Interviewer: A phenylalanine sits in a loop of this site, with arginines nearby. The target is elongation factor Tu from Luteimonas, and the binder is a 94-residue minibinder.

Target sequence: MRADIRACVHLRAQSEGGRRSAVFNHYRPNVRFLGTDGEAVATALCALRFDAEGPVEPGSTVAAHLKCEAPVALEDGSAFVLVEGGRDVGGGVVVLPPA

Starting binder: MRSFKEKFKDLEDLYVELERAVREGTLTREKLLRILEEVKEIVGEVPGLEAVIDKERGTVTFDGETFNYRNPAKSADVALSRIQDVKAAVYRNQ

Predicted complex (target, then binder):
Amino acid sequence: MRADIRACVHLRAQSEGGRRSAVFNHYRPNVRFLGTDGEAVATALCALRFDAEGPVEPGSTVAAHLKCEAPVALEDGSAFVLVEGGRDVGGGVVVLPPA
Amino acid sequence: MRSFKEKFKDLEDLYVELERAVREGTLTREKLLRILEEVKEIVGEVPGLEAVIDKERGTVTFDGETFNYRNPAKSADVALSRIQDVKAAVYRNQ
């Protein structure tokens, strides 16, 4: 029922504190959305569907679609952090189509 | 003894079941534990991978990573993340 939100997602490399292994489609981290000043404005569990056929490795950048559990007010270019059990494992920016 | 394709498919099915339960707000401790026990069974068929469930402590260890499962609302994202780790490990061991 929720519309897919397009984003550009970067997974942190393991050497930078990211995941030790790849993720697959329907990966469901907590997503911490940031305001323009870098402060958290909302957090929700979101399912990610990557524009990739196989595993998505730490250190890579990939286009994805997000489906989030809660209403999130989003603007083009909204930044976010991916969180697993309190650990920052990546991030990205929302890519909305032109109005 | 499951083949690689069967292991990976079963892990995908368990992941989807868990993800659906989280999305629908129907995840209970009992359902989470059952899913984790099924993941443990699959891991047990993969040489070199480790899976331990400690019901007394309420913890699960998959391949050296430990988390508590007693409060599903607090552990859901970690559980989903660890199952992705298991899927990746199975994928690499084909």
């Amino acid at each position: 029922m929720r519309a897919d939100i397009r984003a550009c997602v970067h997974l942190r490399a393991q050497s930078e504190g990211g995941r030790r292994s790849a993720v697959f489609n329907h990966y469901r981290p907590n997503v911490r959305f940031l305001g323009t000043d870098g402060e958290a404005v909302a957090t929700a569990l979101c399912a990610l569907r990557f524009d990739a056929e196989g595993p998505v490795e730490p250190g890579s950048t990939v286009a994805a679609h997000l489906k989030c559990e809660a209403p999130v007010a989003l603007e083009d270019g909204s930044a976010f952090v991916l969180v697993e059990g309190g650990r920052d494992v990546g991030g990205g920016v929302v890519v909305l189509p032109p109005a | 003894m499951r083949s690689f394709k069967e292991k990976f498919k079963d892990l995908e099915d368990l992941y989807v079941e868990l993800e659906r339960a989280v999305r629908e707000g129907t995840l209970t401790r009992e359902k989470l534990l059952r899913i984790l026990e099924e993941v443990k069974e699959i891991v047990g068929e993969v040489p070199g991978l480790e899976a331990v469930i400690d019901k007394e402590r309420g913890t699960v260890t998959f391949d050296g990573e430990t988390f508590n499962y007693r409060n599903p609302a607090k552990s859901a994202d970690v559980a989903l993340s660890r199952i992705q780790d298991v899927k990746a490990a199975v994928y690499r061991n084909q």

How do they meet?

Designer: Every structure here, and every verdict on binding, is computed rather than measured. Binder helices 1 and 3 lie against the target loop carrying that phenylalanine, F24, while acidic binder side chains pair with target R19, R20 and R28.

Interviewer: Where does the binder substitution E65N stand relative to the starting design?

Designer: Level with it in the predictions, so the start remains the current lead. In strand 3, E65 forms a salt bridge with target R20. Asparagine still rests against that arginine and hydrogen-bonds to it, which suggests the charge is dispensable.

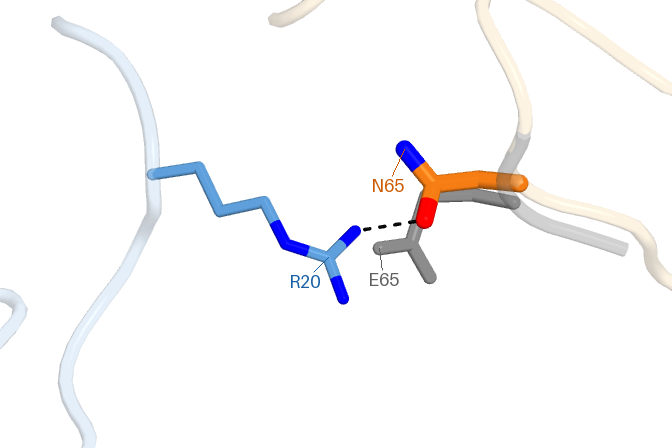
E65N beside target R20, with the old side chain gray, the new one orange and the target's residues blue. Only one of the repeated predictions is pictured each time, with dashes for its possible hydrogen bonds; some don't hold up in repeat predictions, and the text doesn't count them.

Interviewer: Does A88I hurt binding?

Designer: Yes, predicted binding suffers. In helix 3, A88 just grazes target S21, A22 and F24. The isoleucine variant cannot be placed reliably, perhaps because a branched side chain needs more room than this loop leaves.

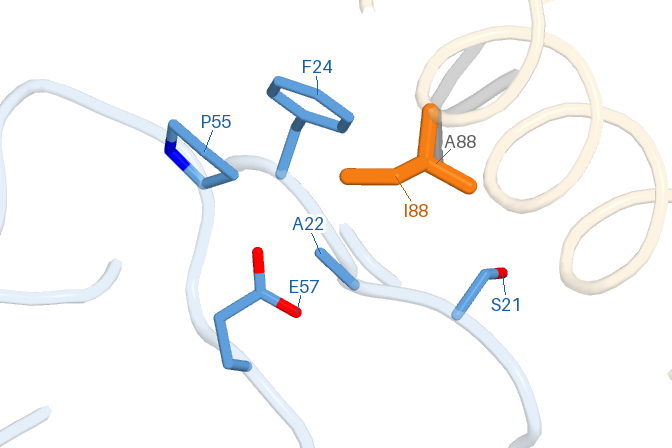
A88I laid onto the earlier pose, near target S21, A22, F24 and P55.

Interviewer: Is the A76P variant a better binder than the current lead?

Designer: Yes, it is predicted to be far better, and becomes the current lead. Neither residue keeps a contact with the target, although neighboring binder D77 now leans on target N30. Proline restricts the backbone and may set helix 3 more favorably, but that is an inference.

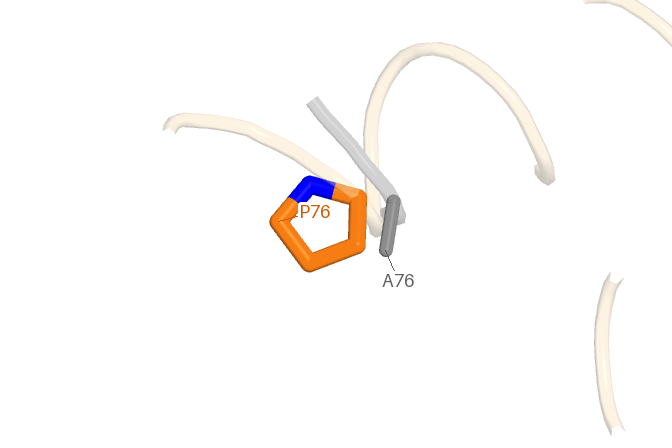
A76P, with no target residue close enough to draw.

Interviewer: Where does F8E stand against that new lead?

Designer: About level, as modelled, and it is not kept. F8 in helix 1 lies against target F24, and glutamate gives up that contact. The aromatic pairing apparently contributes little.

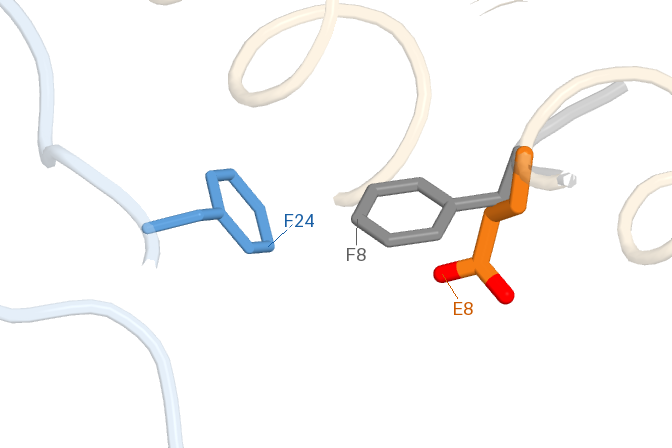
F8E beside target F24.

Interviewer: Before I order K87L, does it harm binding?

Designer: Yes, binding is expected to weaken. K87 in helix 3 rests on target F24, whereas leucine finds no lasting contact and the binder sits differently. Lysine's long, flexible chain may reach the ring in a way that leucine cannot.

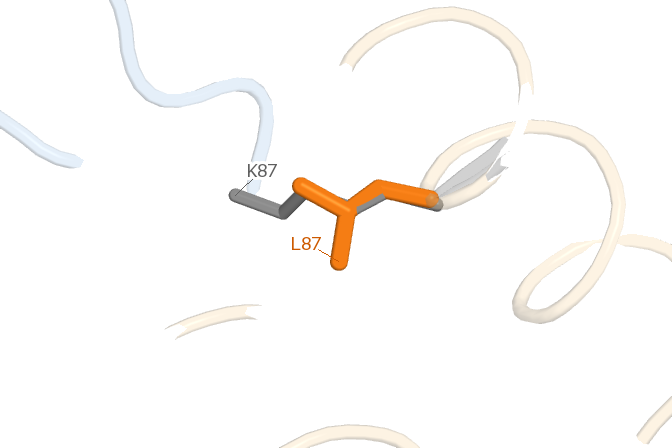
K87L, with the old binder laid onto the new pose and no target residue close enough to draw.

Interviewer: Does R23H make a better binder?

Designer: Yes, far better by prediction, so it joins A76P in the current lead. In helix 1, R23 touches target E69 but brings positive charge close to target R28. Histidine keeps the E69 contact and adds a hydrogen bond to it, while binder E19 gains one to target H26. Relief of repulsion plausibly helps too.

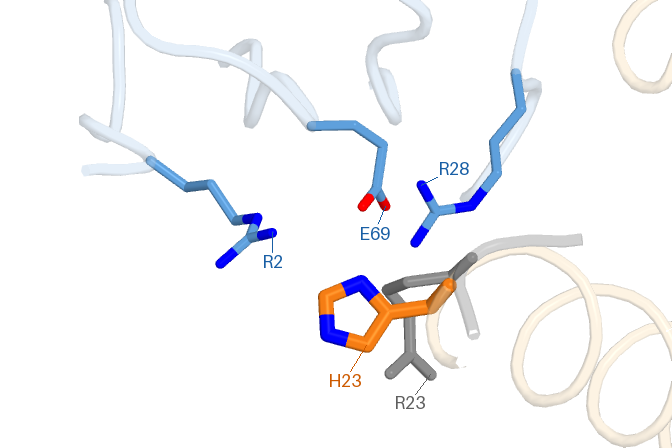
R23H with target R2, R28 and E69.

Interviewer: How does D85E compare with this lead?

Designer: Far behind in the predictions. From helix 3, D85 makes a salt bridge with target R19 and a hydrogen bond to target S21. Glutamate yields no dependable arrangement of the complex. Since the charge is unchanged, its extra methylene probably spoils the fit.

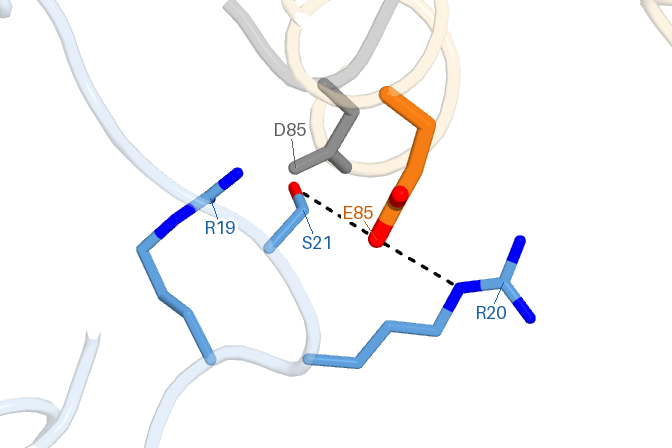
D85E with target R19, R20 and S21.

Interviewer: Does S81N cost any binding?

Designer: Yes, the computed loss is large. Both serine and asparagine hydrogen-bond from helix 3 to target E84, but the binder shifts. Its D85 gains a salt bridge with target R20, while its Y15 and E19 lose hydrogen bonds to target H26. The larger side chain seems to keep its partner by displacing the binder.

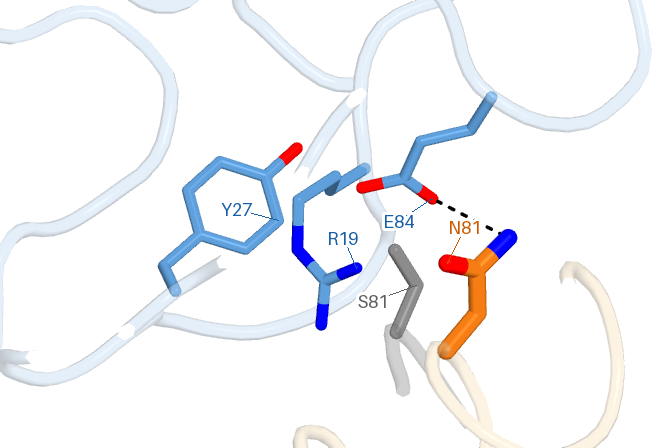
S81N with target R19, Y27 and E84.

Interviewer: Is the Q84N variant the better binder?

Designer: No, it is predicted to be much poorer. Binder Q84, in helix 3, hydrogen-bonds to the backbone of target F24 and nestles against F24 and Y27. The shorter amide instead bonds to the backbone of target A22 and touches V23, and binder Y15 and E19 lose their bonds to target H26. Reach appears to matter.

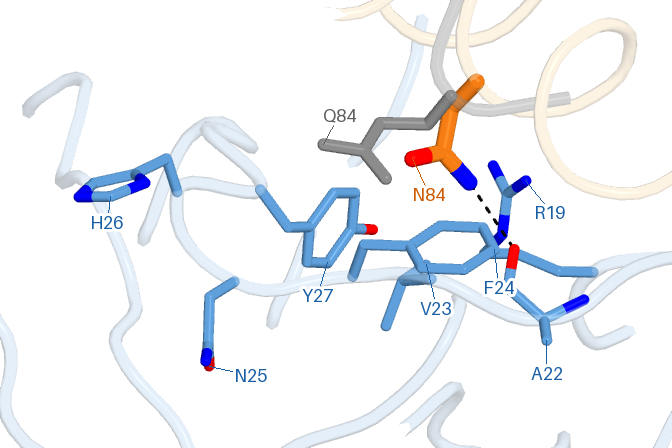
Q84N with target A22, V23, F24, H26 and Y27.

Interviewer: Where does G64Y land?

Designer: Far behind the current lead, as modelled. G64, in a binder loop, brushes target R20. Tyrosine makes no stable contact, binder D63 loses its backbone hydrogen bond to that arginine, and binder E19 lets go of target H26. The loop may need a conformation that glycine adopts more easily.

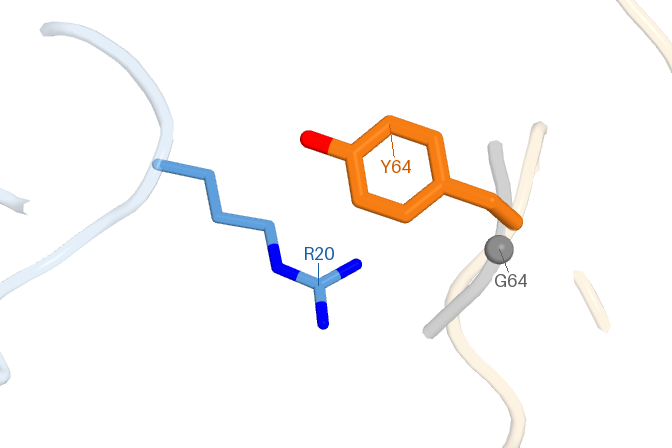
G64Y beside target R20.

Interviewer: Would Y15Q hurt binding?

Designer: Yes, predicted binding drops sharply. From helix 1, Y15 lies against target H26 and hydrogen-bonds to the backbone at H26 and R28. Glutamine retains only the H26 bond, and binder E19 loses its hold on H26. The ring probably supplies packing while holding its hydroxyl in place.

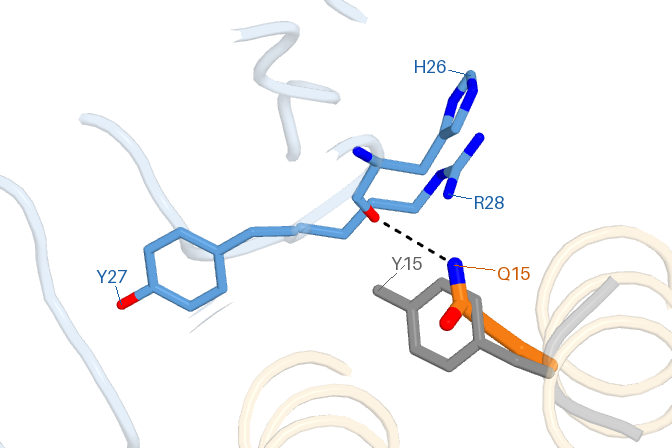
Y15Q with target H26, Y27 and R28.

Interviewer: Does A88S improve on the current lead?

Designer: No, they are predicted to be on par, so alanine stays. It touches target A22, whereas serine hydrogen-bonds to that residue's backbone. Taken with isoleucine, this suggests that size matters more here than polarity.

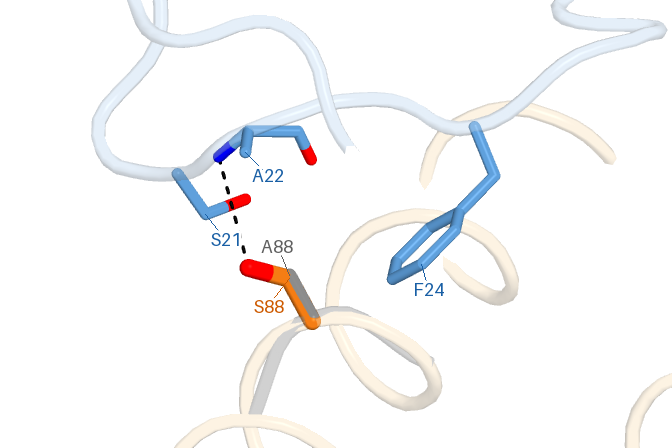
A88S with target S21, A22 and F24.

Interviewer: Where does E19D stand?

Designer: Behind the current lead in computed binding. Binder E19, in helix 1, forms a salt bridge with target R28 and also touches and hydrogen-bonds to target H26. Aspartate keeps only the R28 contacts, presumably being too short to serve both partners.

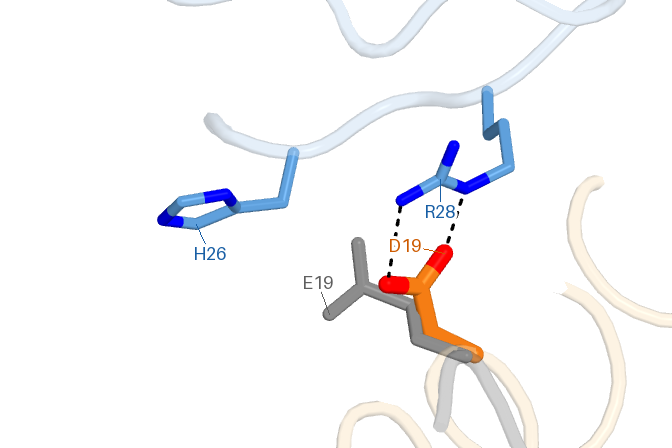
E19D with target H26 and R28.

Interviewer: Is there a penalty for E65R?

Designer: Yes, a large one is predicted. Arginine still lies against target R20, but the salt bridge gives way to positive charge near target R20 and R87. Binder E19 also loses its contacts with target H26. Repulsion is the likely cause.

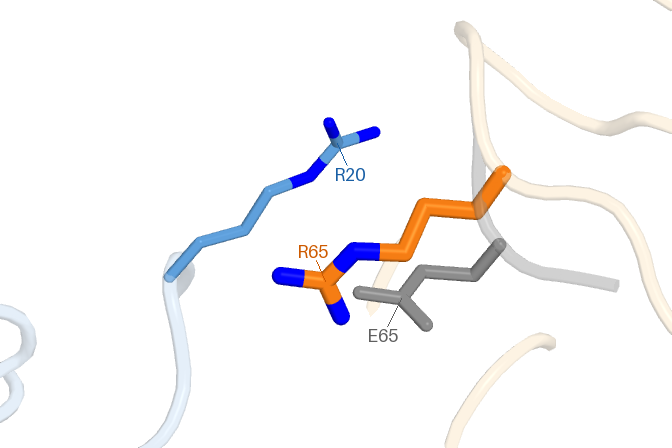
E65R beside target R20.

Interviewer: Does Q84S give a better binder?

Designer: No, a far poorer one by prediction. No trustworthy placement emerges, so there are no new contacts to compare. Serine is probably too small to reproduce glutamine's backbone bond to target F24 and its packing against F24 and Y27.

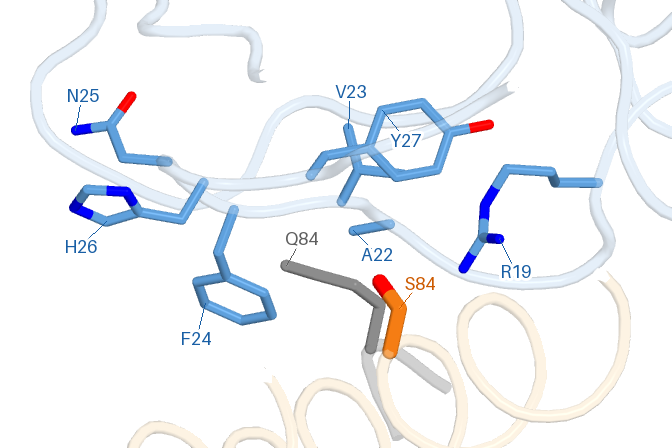
Q84S with the target loop from A22 to Y27.

Interviewer: How does E65Q compare with the current lead?

Designer: Level in the predictions, and glutamate stays. Glutamine gives up the salt bridge but remains against target R20. Both neutral amides are therefore tolerated, and avoiding positive charge seems more important than supplying negative charge.

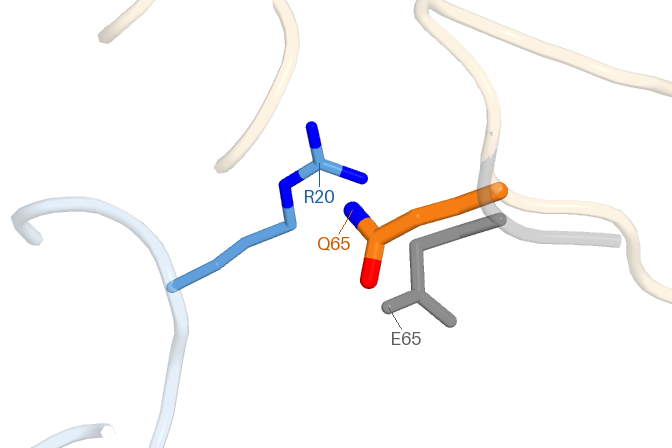
E65Q beside target R20.

Interviewer: Does Q84L weaken binding?

Designer: Yes, severely, as modelled. Leucine touches target R19 and Y27, but its side chain cannot make glutamine's hydrogen bond to target F24. The binder moves, losing bonds to target H26 and bringing its own R20 near target R28. With asparagine and serine, this points to a need for both length and a polar tip.

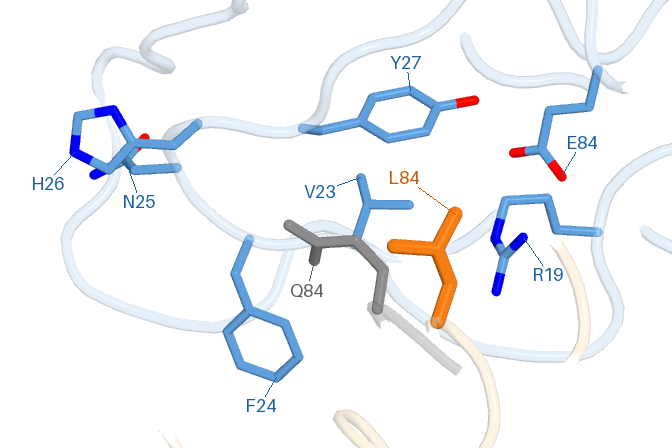
Q84L with target R19, F24, H26 and Y27.

Interviewer: Is the P76K variant better than the current lead?

Designer: No, it is expected to bind much more poorly. Proline has no regular target partner, and lysine only skims target L45. Elsewhere, binder E19 parts from target H26, and binder D77 from target P29. As alanine and lysine both trail proline, an effect on backbone shape is plausible.

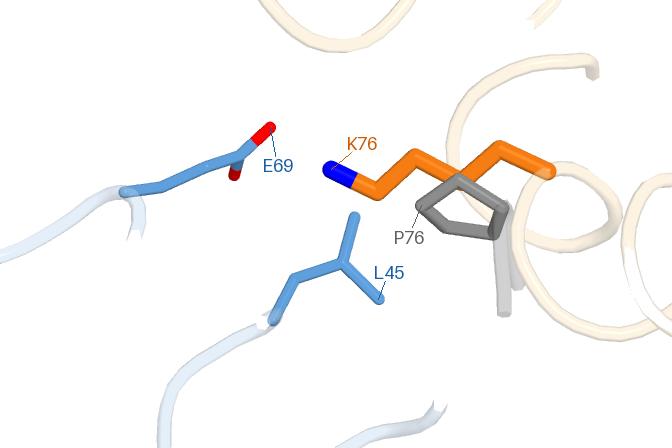
P76K with target L45 and E69.

Interviewer: Which design comes out best overall?

Designer: The one carrying A76P and R23H. It is predicted to bind far better than the start, with a confidently modelled interface.

Its sequence: MRSFKEKFKDLEDLYVELERAVHEGTLTREKLLRILEEVKEIVGEVPGLEAVIDKERGTVTFDGETFNYRNPAKSPDVALSRIQDVKAAVYRNQ

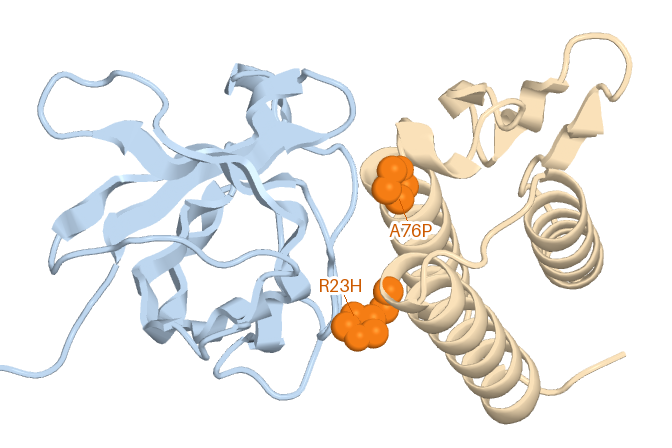
The whole final complex, with the target pale blue, the binder pale orange and the substituted side chains H23 and P76 as orange spheres.

Interviewer: What does this target want from a binder?

Designer: The predictions favor side chains of just the right length along the target's stretch from R19 to R28. Binder Y15 and Q84 hydrogen-bond to its backbone while packing against its rings. A glutamate at binder position 19 spans target H26 and R28, whereas the shorter aspartate at 85 suits target R19 and S21. Histidine at 23 pairs with target E69, and a small serine at 81 with target E84.

In the binder's supporting positions, they favor proline at 76, glycine at 64, lysine over leucine at 87 and a small residue at 88. There is some freedom at 8, and neutral amides serve at 65. They argue against arginine at 23 or 65, close to the target's own arginines, against added bulk at 64, 81 or 88, and against seemingly conservative changes of length at 19, 84 or 85.